# Side-chain edits in a minibinder against a thioredoxin

Target, thioredoxin from a candidate division WOR-3 bacterium: MILYLFGNQNCDICKKILEKLRYYKENFNKDIEIIYFDTETPDGMAEACFYDVWDIPQVILMKDGKIIKRWQKTAPTFEELNQLWKS

Starting binder, a helical minibinder of 94 residues: QLALALSKLEEMLERASSEEDREIVREVIGEVYSDVTSYYRRKFRRVKESGASPEEIEKLRKKVREEFHGGLDESVESGEERIRRKLRLRRALN

Structure prediction before any mutation:
Amino acid sequence: MILYLFGNQNCDICKKILEKLRYYKENFNKDIEIIYFDTETPDGMAEACFYDVWDIPQVILMKDGKIIKRWQKTAPTFEELNQLWKS
Amino acid sequence: QLALALSKLEEMLERASSEEDREIVREVIGEVYSDVTSYYRRKFRRVKESGASPEEIEKLRKKVREEFHGGLDESVESGEERIRRKLRLRRALN
């Protein structure tokens, strides 16, 4: 499972979300991968279009190349991530 | 940075002679960005829903990536014309 975070450098909420996701990885599930896409770059914008990201910050949980869930302007809870990991 | 792709519109912003003109240019830059991203989001949705092969989808991803790196000329030209029209309208009303 992979967590995508779409954001940019001028987004304080994006930074807080990234810190929460990294804390989850370190303390609850080191196997989860976190990929950050900067939408102020051409590559990040292109990925945002591909994954239908309409506004930032957005977290997307990916499993087997498929979108499982999205969170707009918030992070998933650790309990929610644990449940999604087990299913 | 809306980056190199919209650099001509950013130049118009820098050369604007008043804050009122700069507001118009900023508004149009935002509209062009929104139009382009909405267009490509819809295009990806249609291609995925049509049952396109992984190769066809990857080809579109590469094309979109190239467009954002420097190939948005039509969108930039449309933005320039929109800016000029809005500035003319402002002068006529003021």

The site ran from target Thr39 to Trp54. Its helical stretch offered nonpolar side chains (Pro42, Met45, Ala46, Cys49 and Phe50) alongside acidic Asp43 and Glu47, while flanking loops supplied Glu40, Thr41, Asp52, Val53 and Trp54. The binder faced it mainly with helices 2 and 3.

All structures and binding effects described here were computed, not measured. Each mutant was made from and compared with the template, the best design up to that point.

## Nonpolar contacts along the target helix

The first mutant was Q1F+Y33K+V64S. Binder Gln1 had grazed target Glu40, while Tyr33 and Val64 had rested against target Met45 and Ala46, respectively. The modelled interface deteriorated sharply, and no reliable pose emerged. Polar replacements may have suited these nonpolar contacts poorly, but the edits could not be separated.

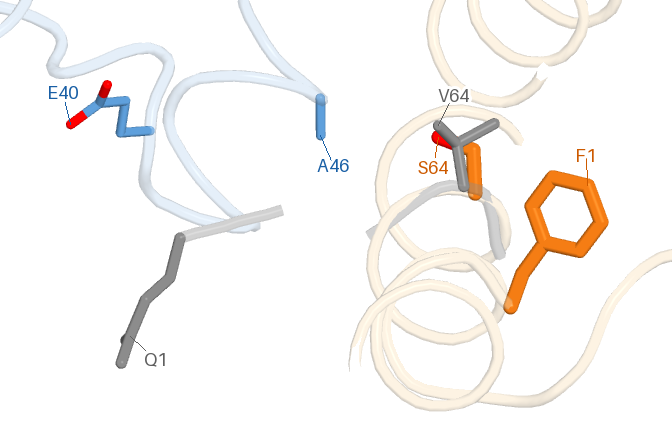
Q1F and V64S laid onto the template's pose near target Glu40 and Ala46, with old side chains gray, new ones orange and target residues blue. Here and below, any dashes link polar atoms that lie close in one sampled model; some don't hold up in repeat predictions, and the text doesn't count them.

H69Y replaced a binder histidine that lay against target Pro42 and hydrogen-bonded to Asp43. It was predicted to weaken binding greatly. The binder could not be placed with confidence, perhaps because tyrosine fitted this edge less well than the smaller histidine.

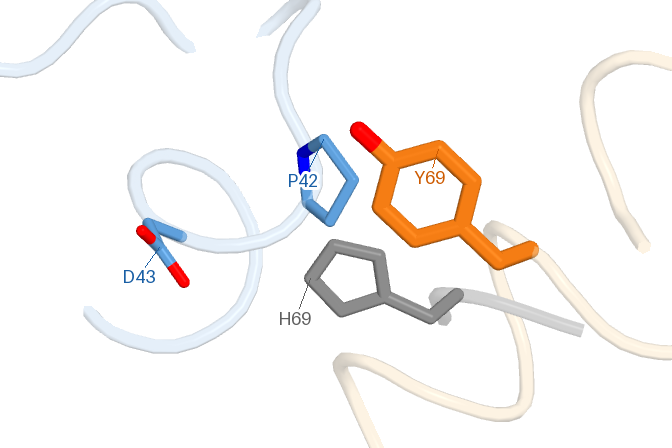
H69Y beside target Pro42 and Asp43.

F68T removed the binder ring that covered target Pro42, Met45, Ala46 and Cys49. The calculation strongly disfavored it. Thr68 made no lasting contact, and binder Arg41 and Arg45 lost their salt bridges to target Asp52, although Tyr33 and Arg41 gained hydrogen bonds to the backbone of target Thr39 and Val53, respectively. Threonine was probably too short and polar to cover the patch.

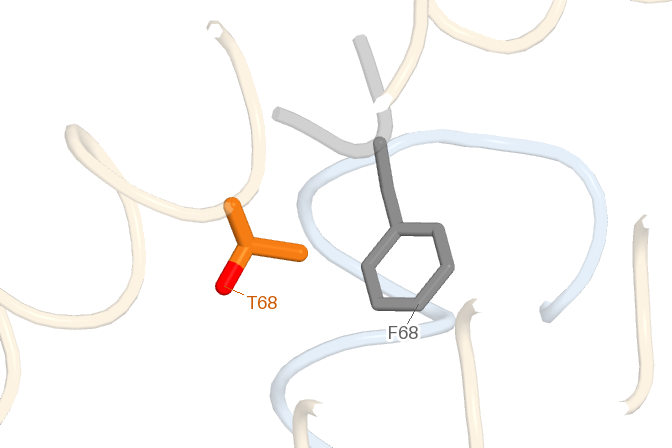
F68T, with the template laid onto the new pose and no target residue near enough to be drawn.

In R41I+F44T+H69Y, the histidine edit recurred with two changes in helix 2. Binder Arg41 had lain against target Cys49, Asp52 and Trp54, forming a salt bridge with the aspartate, and Phe44 had touched target Cys49 and Phe50. Predicted binding was much weaker, with no dependable pose. Since H69Y alone had been as disruptive, this said little about the other edits.

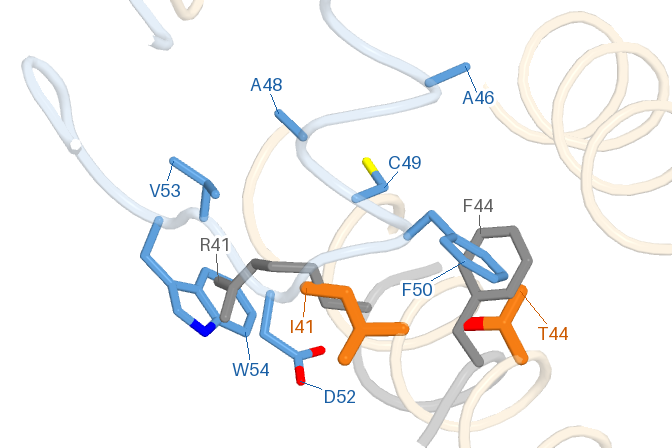
R41I and F44T near target Cys49, Phe50, Asp52 and Trp54.

## The Asp52 loop and the neighboring helix face

R45K altered another binder arginine paired with target Asp52. The calculation was essentially indifferent, and the template was kept. Lys45 held no steady contact, suggesting that a fixed salt bridge was dispensable here, at least while the positive charge remained.

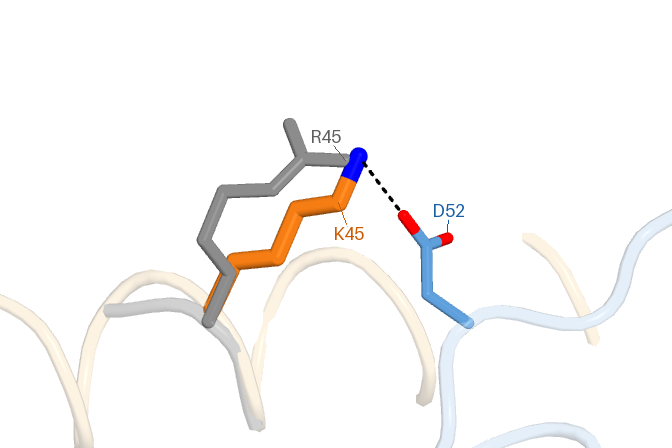
R45K near target Asp52.

F68W enlarged the binder ring lying over target Pro42, Met45, Ala46 and Cys49. The modelled interface deteriorated severely. No credible pose remained, and together with the threonine result, this suggested that the patch accepted only a limited range of sizes and shapes.

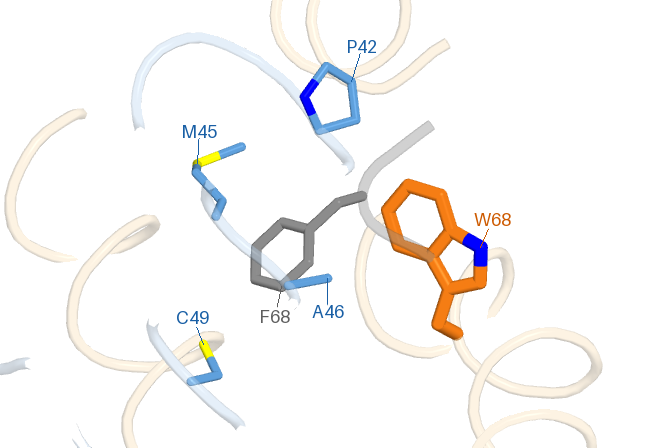
F68W laid onto the template's pose against target Pro42, Met45, Ala46 and Cys49.

R45Q put a neutral amide in place of the binder arginine that bridged to target Asp52. This edit was heavily disfavored by the calculation, which left the binder's placement uncertain. The contrast with lysine implied that positive charge near the aspartate mattered more than a particular contact.

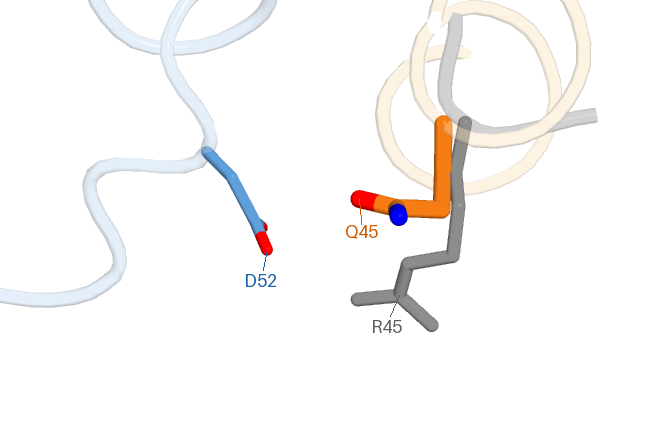
R45Q laid onto the template's pose near target Asp52.

R41P+V64K+R65A changed binder Arg41, which met target Cys49, Asp52 and Trp54, together with Val64 and Arg65, which both touched target Ala46. Arg65 had also paired with target Glu47. A large loss of binding was predicted, and no trustworthy pose was found. A proline within a helix, a charge at a nonpolar contact and the removal of salt bridges were all plausible causes.

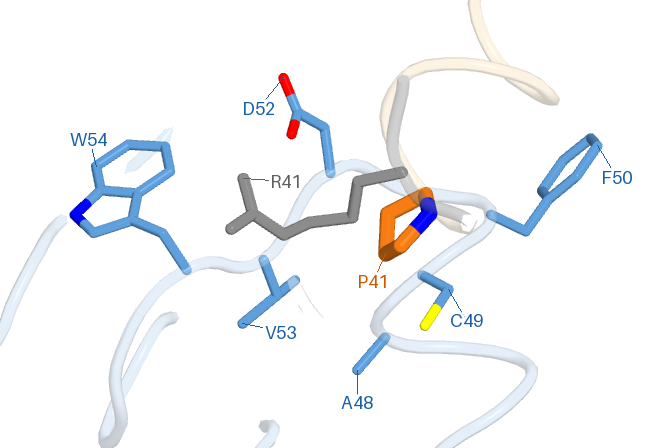
R41P laid onto the template's pose near target Cys49, Asp52 and Trp54.

## Around Phe50 and Trp54

R45V+K48R+R61K edited three basic binder residues. Arg45 and Arg61 had formed salt bridges with target Asp52 and Glu47, respectively. Lys48 and Arg61 had both leaned on target Phe50, with Lys48 also hydrogen-bonding to its backbone. The modelled interface was far poorer and had no reliable arrangement. Loss of charge at position 45 could have sufficed, given the glutamine result.

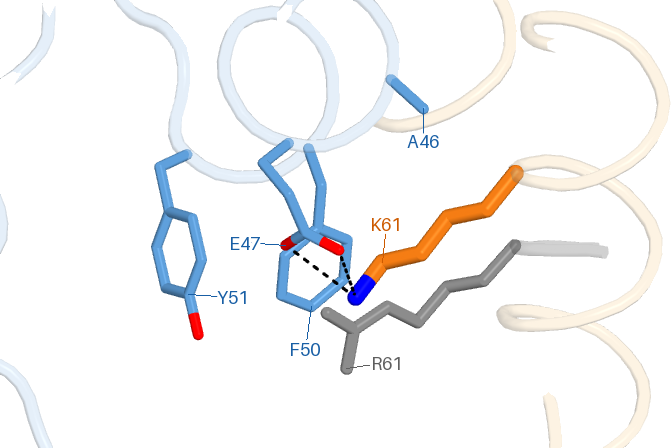
R61K near target Glu47 and Phe50.

K48R was then made alone, at the binder lysine that touched target Phe50 and its backbone. It was predicted to strengthen binding, and this mutant became the template. Arg48 kept both the packing and the hydrogen bond, so the contacts did not explain the gain. Its broader guanidinium group may have offered better hydrogen-bond geometry.

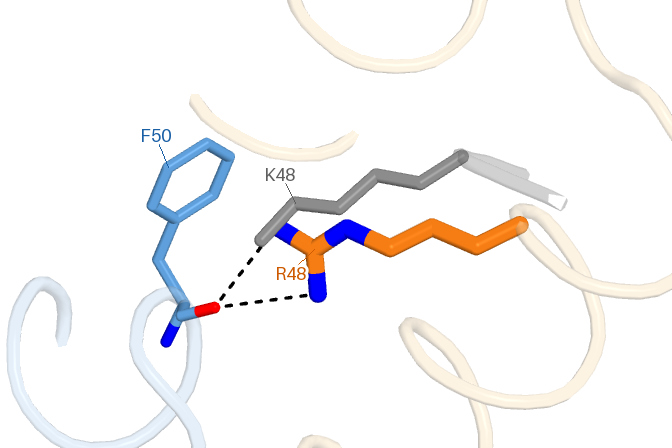
K48R beside target Phe50.

Y33L+T37S+R41K followed in helix 2. In the template, binder Tyr33 touched target Met45, Thr37 touched Met45 and Cys49, and Arg41 lay along Cys49 and Trp54 while pairing with Asp52. The modelled interface improved, and all three edits joined K48R in the new template. Leu33 had no persistent contact and Ser37 only brushed its partners. Lys41 gave up the salt bridge but stayed against target Cys49 and Trp54 and hydrogen-bonded to the Val53 backbone. Binder Leu2 gained packing against target Thr41 and Pro42, as did binder Ser38 against Trp54. Smaller side chains may have let the binder settle differently, though no single edit could be credited.

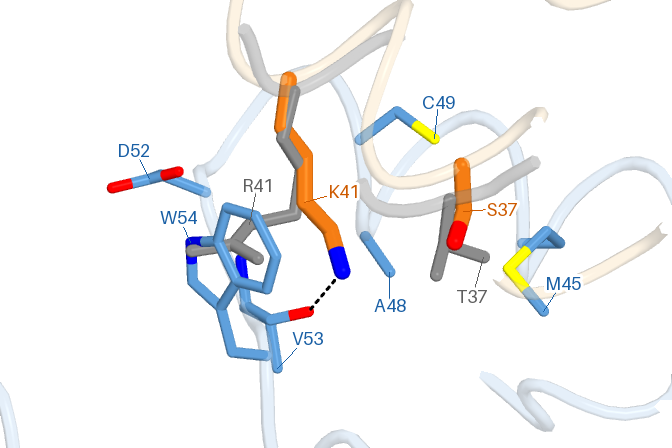
R41K and T37S near target Met45, Cys49, Asp52, Val53 and Trp54.

K41E+R48Q+F68Y replaced binder Lys41 at target Cys49, Val53 and Trp54, Arg48 at the Phe50 backbone, and Phe68 on the nonpolar patch. The calculation disfavored it by a wide margin and gave no convincing pose. Glu41 may have been repelled by target Asp52, but the lost charge at 48 and the added hydroxyl at 68 could also have contributed.

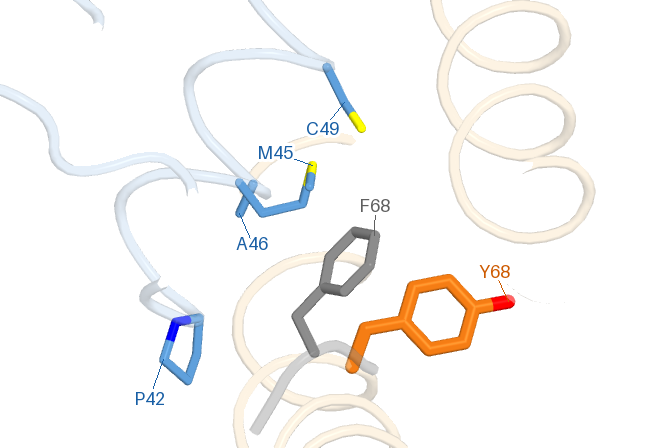
F68Y laid onto the template's pose against target Pro42, Met45, Ala46 and Cys49.

## The Pro42 patch and the flanking loops

L2K changed the binder leucine in helix 1 that rested on target Glu40, Thr41 and Pro42. Predicted binding stayed about the same, and the edit was not retained. Lys2 merely grazed Glu40, so the leucine's packing appeared to be peripheral.

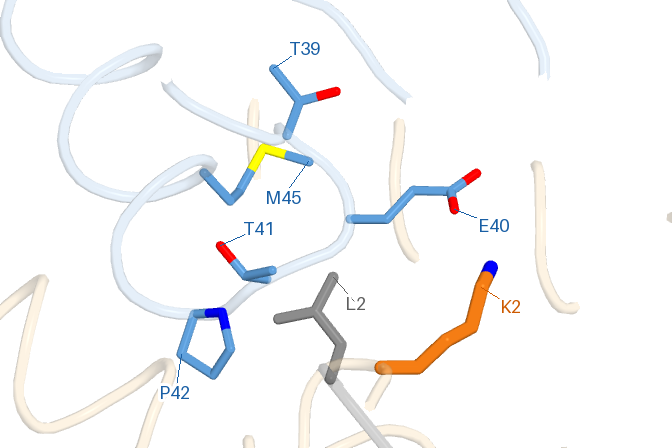
L2K near target Glu40, Thr41 and Pro42.

S38G+F68L+R88K involved binder Ser38, which touched target Trp54, Phe68 on the nonpolar patch, and Arg88 in helix 4, which had no regular partner. The modelled interface neither improved nor deteriorated appreciably, so the template stood. Gly38 hardly reached Trp54, and Lys88 remained unengaged. Leu68 covered target Pro42, Met45 and Ala46 but not Cys49. Binder Leu33 and Ser37 now pressed on Met45 and Lys41 on Val53, while Val64 left Ala46. In this combination, a sizeable aliphatic side chain apparently could stand in for the ring.

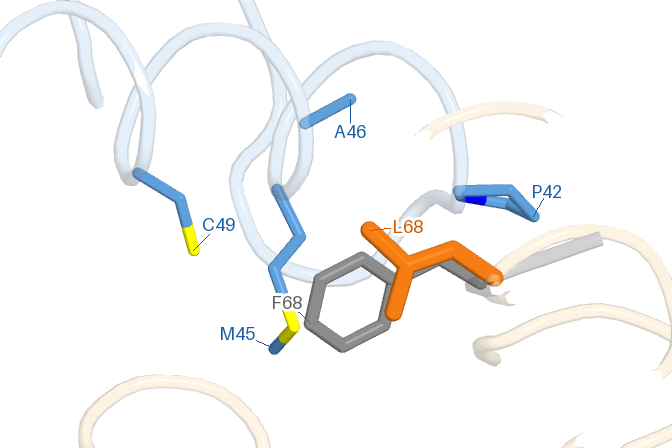
F68L against target Pro42, Met45, Ala46 and Cys49.

R45Y+R65K+F68Q altered binder Arg45, paired with target Asp52, Arg65, by now paired with Asp43 and Glu47, and Phe68 on the nonpolar patch. Binding was predicted to weaken drastically, and the pose became uncertain. A neutral residue at 45 and a polar one at 68 both echoed earlier losses, leaving the effect of R65K unknown.

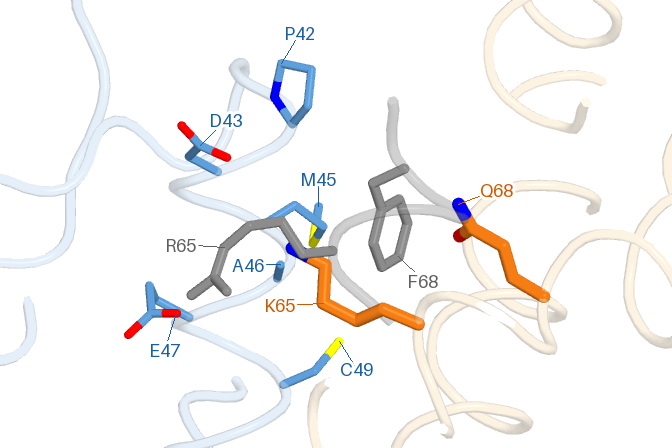
F68Q and R65K laid onto the template's pose near target Pro42, Asp43, Met45, Ala46, Glu47 and Cys49.

S37L+K41E+R45K changed binder Ser37, in light contact with target Met45 and Cys49, Lys41 at Cys49, Val53 and Trp54, and Arg45 at Asp52. It was strongly disfavored by the calculation, with no secure placement of the binder. R45K had been neutral on an earlier template, so charge reversal at 41 or crowding at 37 seemed likelier causes.

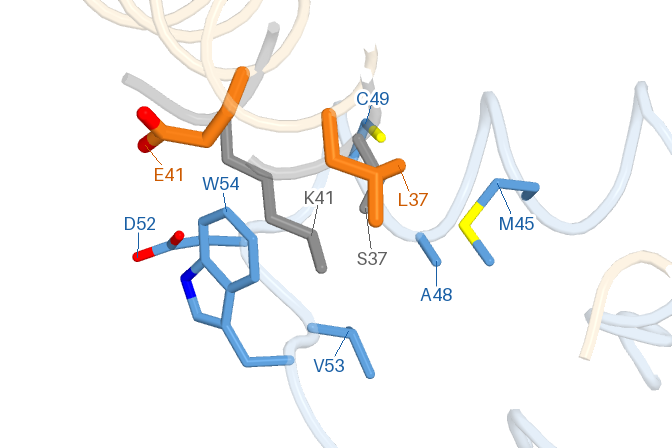
K41E and S37L near target Met45, Cys49, Asp52, Val53 and Trp54.

H69Y was repeated on the current template, where the binder histidine still touched target Pro42 and hydrogen-bonded to Asp43. The modelled interface again deteriorated greatly. This time a pose was obtained, in which Tyr69 kept both interactions while binder Val64 lost contact with target Ala46. The larger ring may have displaced helix 3, but the contacts alone did not account for so large a loss.

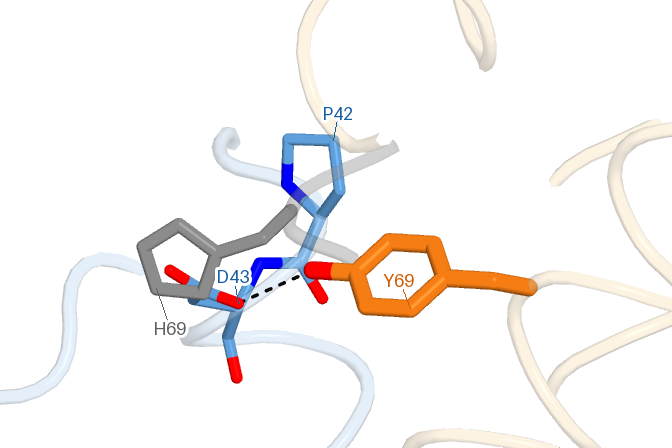
H69Y beside target Pro42 and Asp43, with the template laid onto the new pose.

## The resulting interface

The best design carried Y33L+T37S+R41K+K48R. It was predicted to bind more strongly than the starting binder, with a confidently modelled interface.

Final sequence: QLALALSKLEEMLERASSEEDREIVREVIGEVLSDVSSYYKRKFRRVRESGASPEEIEKLRKKVREEFHGGLDESVESGEERIRRKLRLRRALN

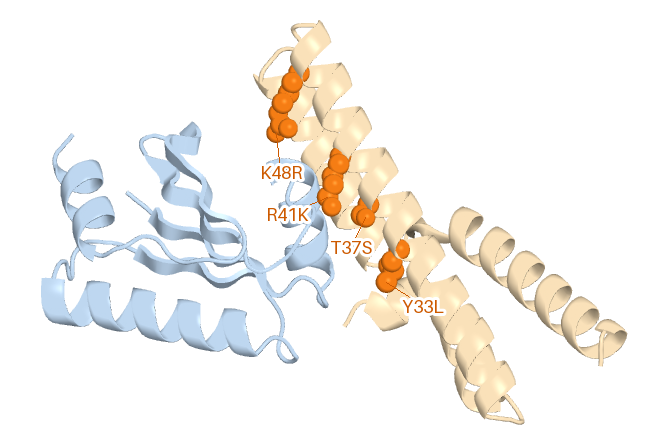
The final complex, with the target pale blue, the binder pale orange and side chains that differ from the start shown as orange spheres.

Against this target, the predictions favored a nonpolar core bordered by basic side chains. Binder position 68 called for phenylalanine, or possibly leucine, over target Pro42, Met45 and Ala46. Position 69 favored histidine over tyrosine beside target Asp43, and position 45 called for arginine or lysine near Asp52. Arginine was preferred to lysine at 48, by the target Phe50 backbone, and Lys41 was favored as a set with Leu33 and Ser37.

Binder Tyr40, Phe44, Ile57 and Val64 supplied further packing against target Ala46, Cys49 and Phe50, while Arg61 and Arg65 paired with the acidic residues of the target helix. None of these was tested alone. Positions 2, 38 and 88 appeared more permissive.

The clearest changes to avoid, according to the predictions, were threonine or tryptophan at 68, tyrosine at 69 and loss of charge at 45. Glutamate or proline at 41 was also suspect, though each appeared only alongside other edits.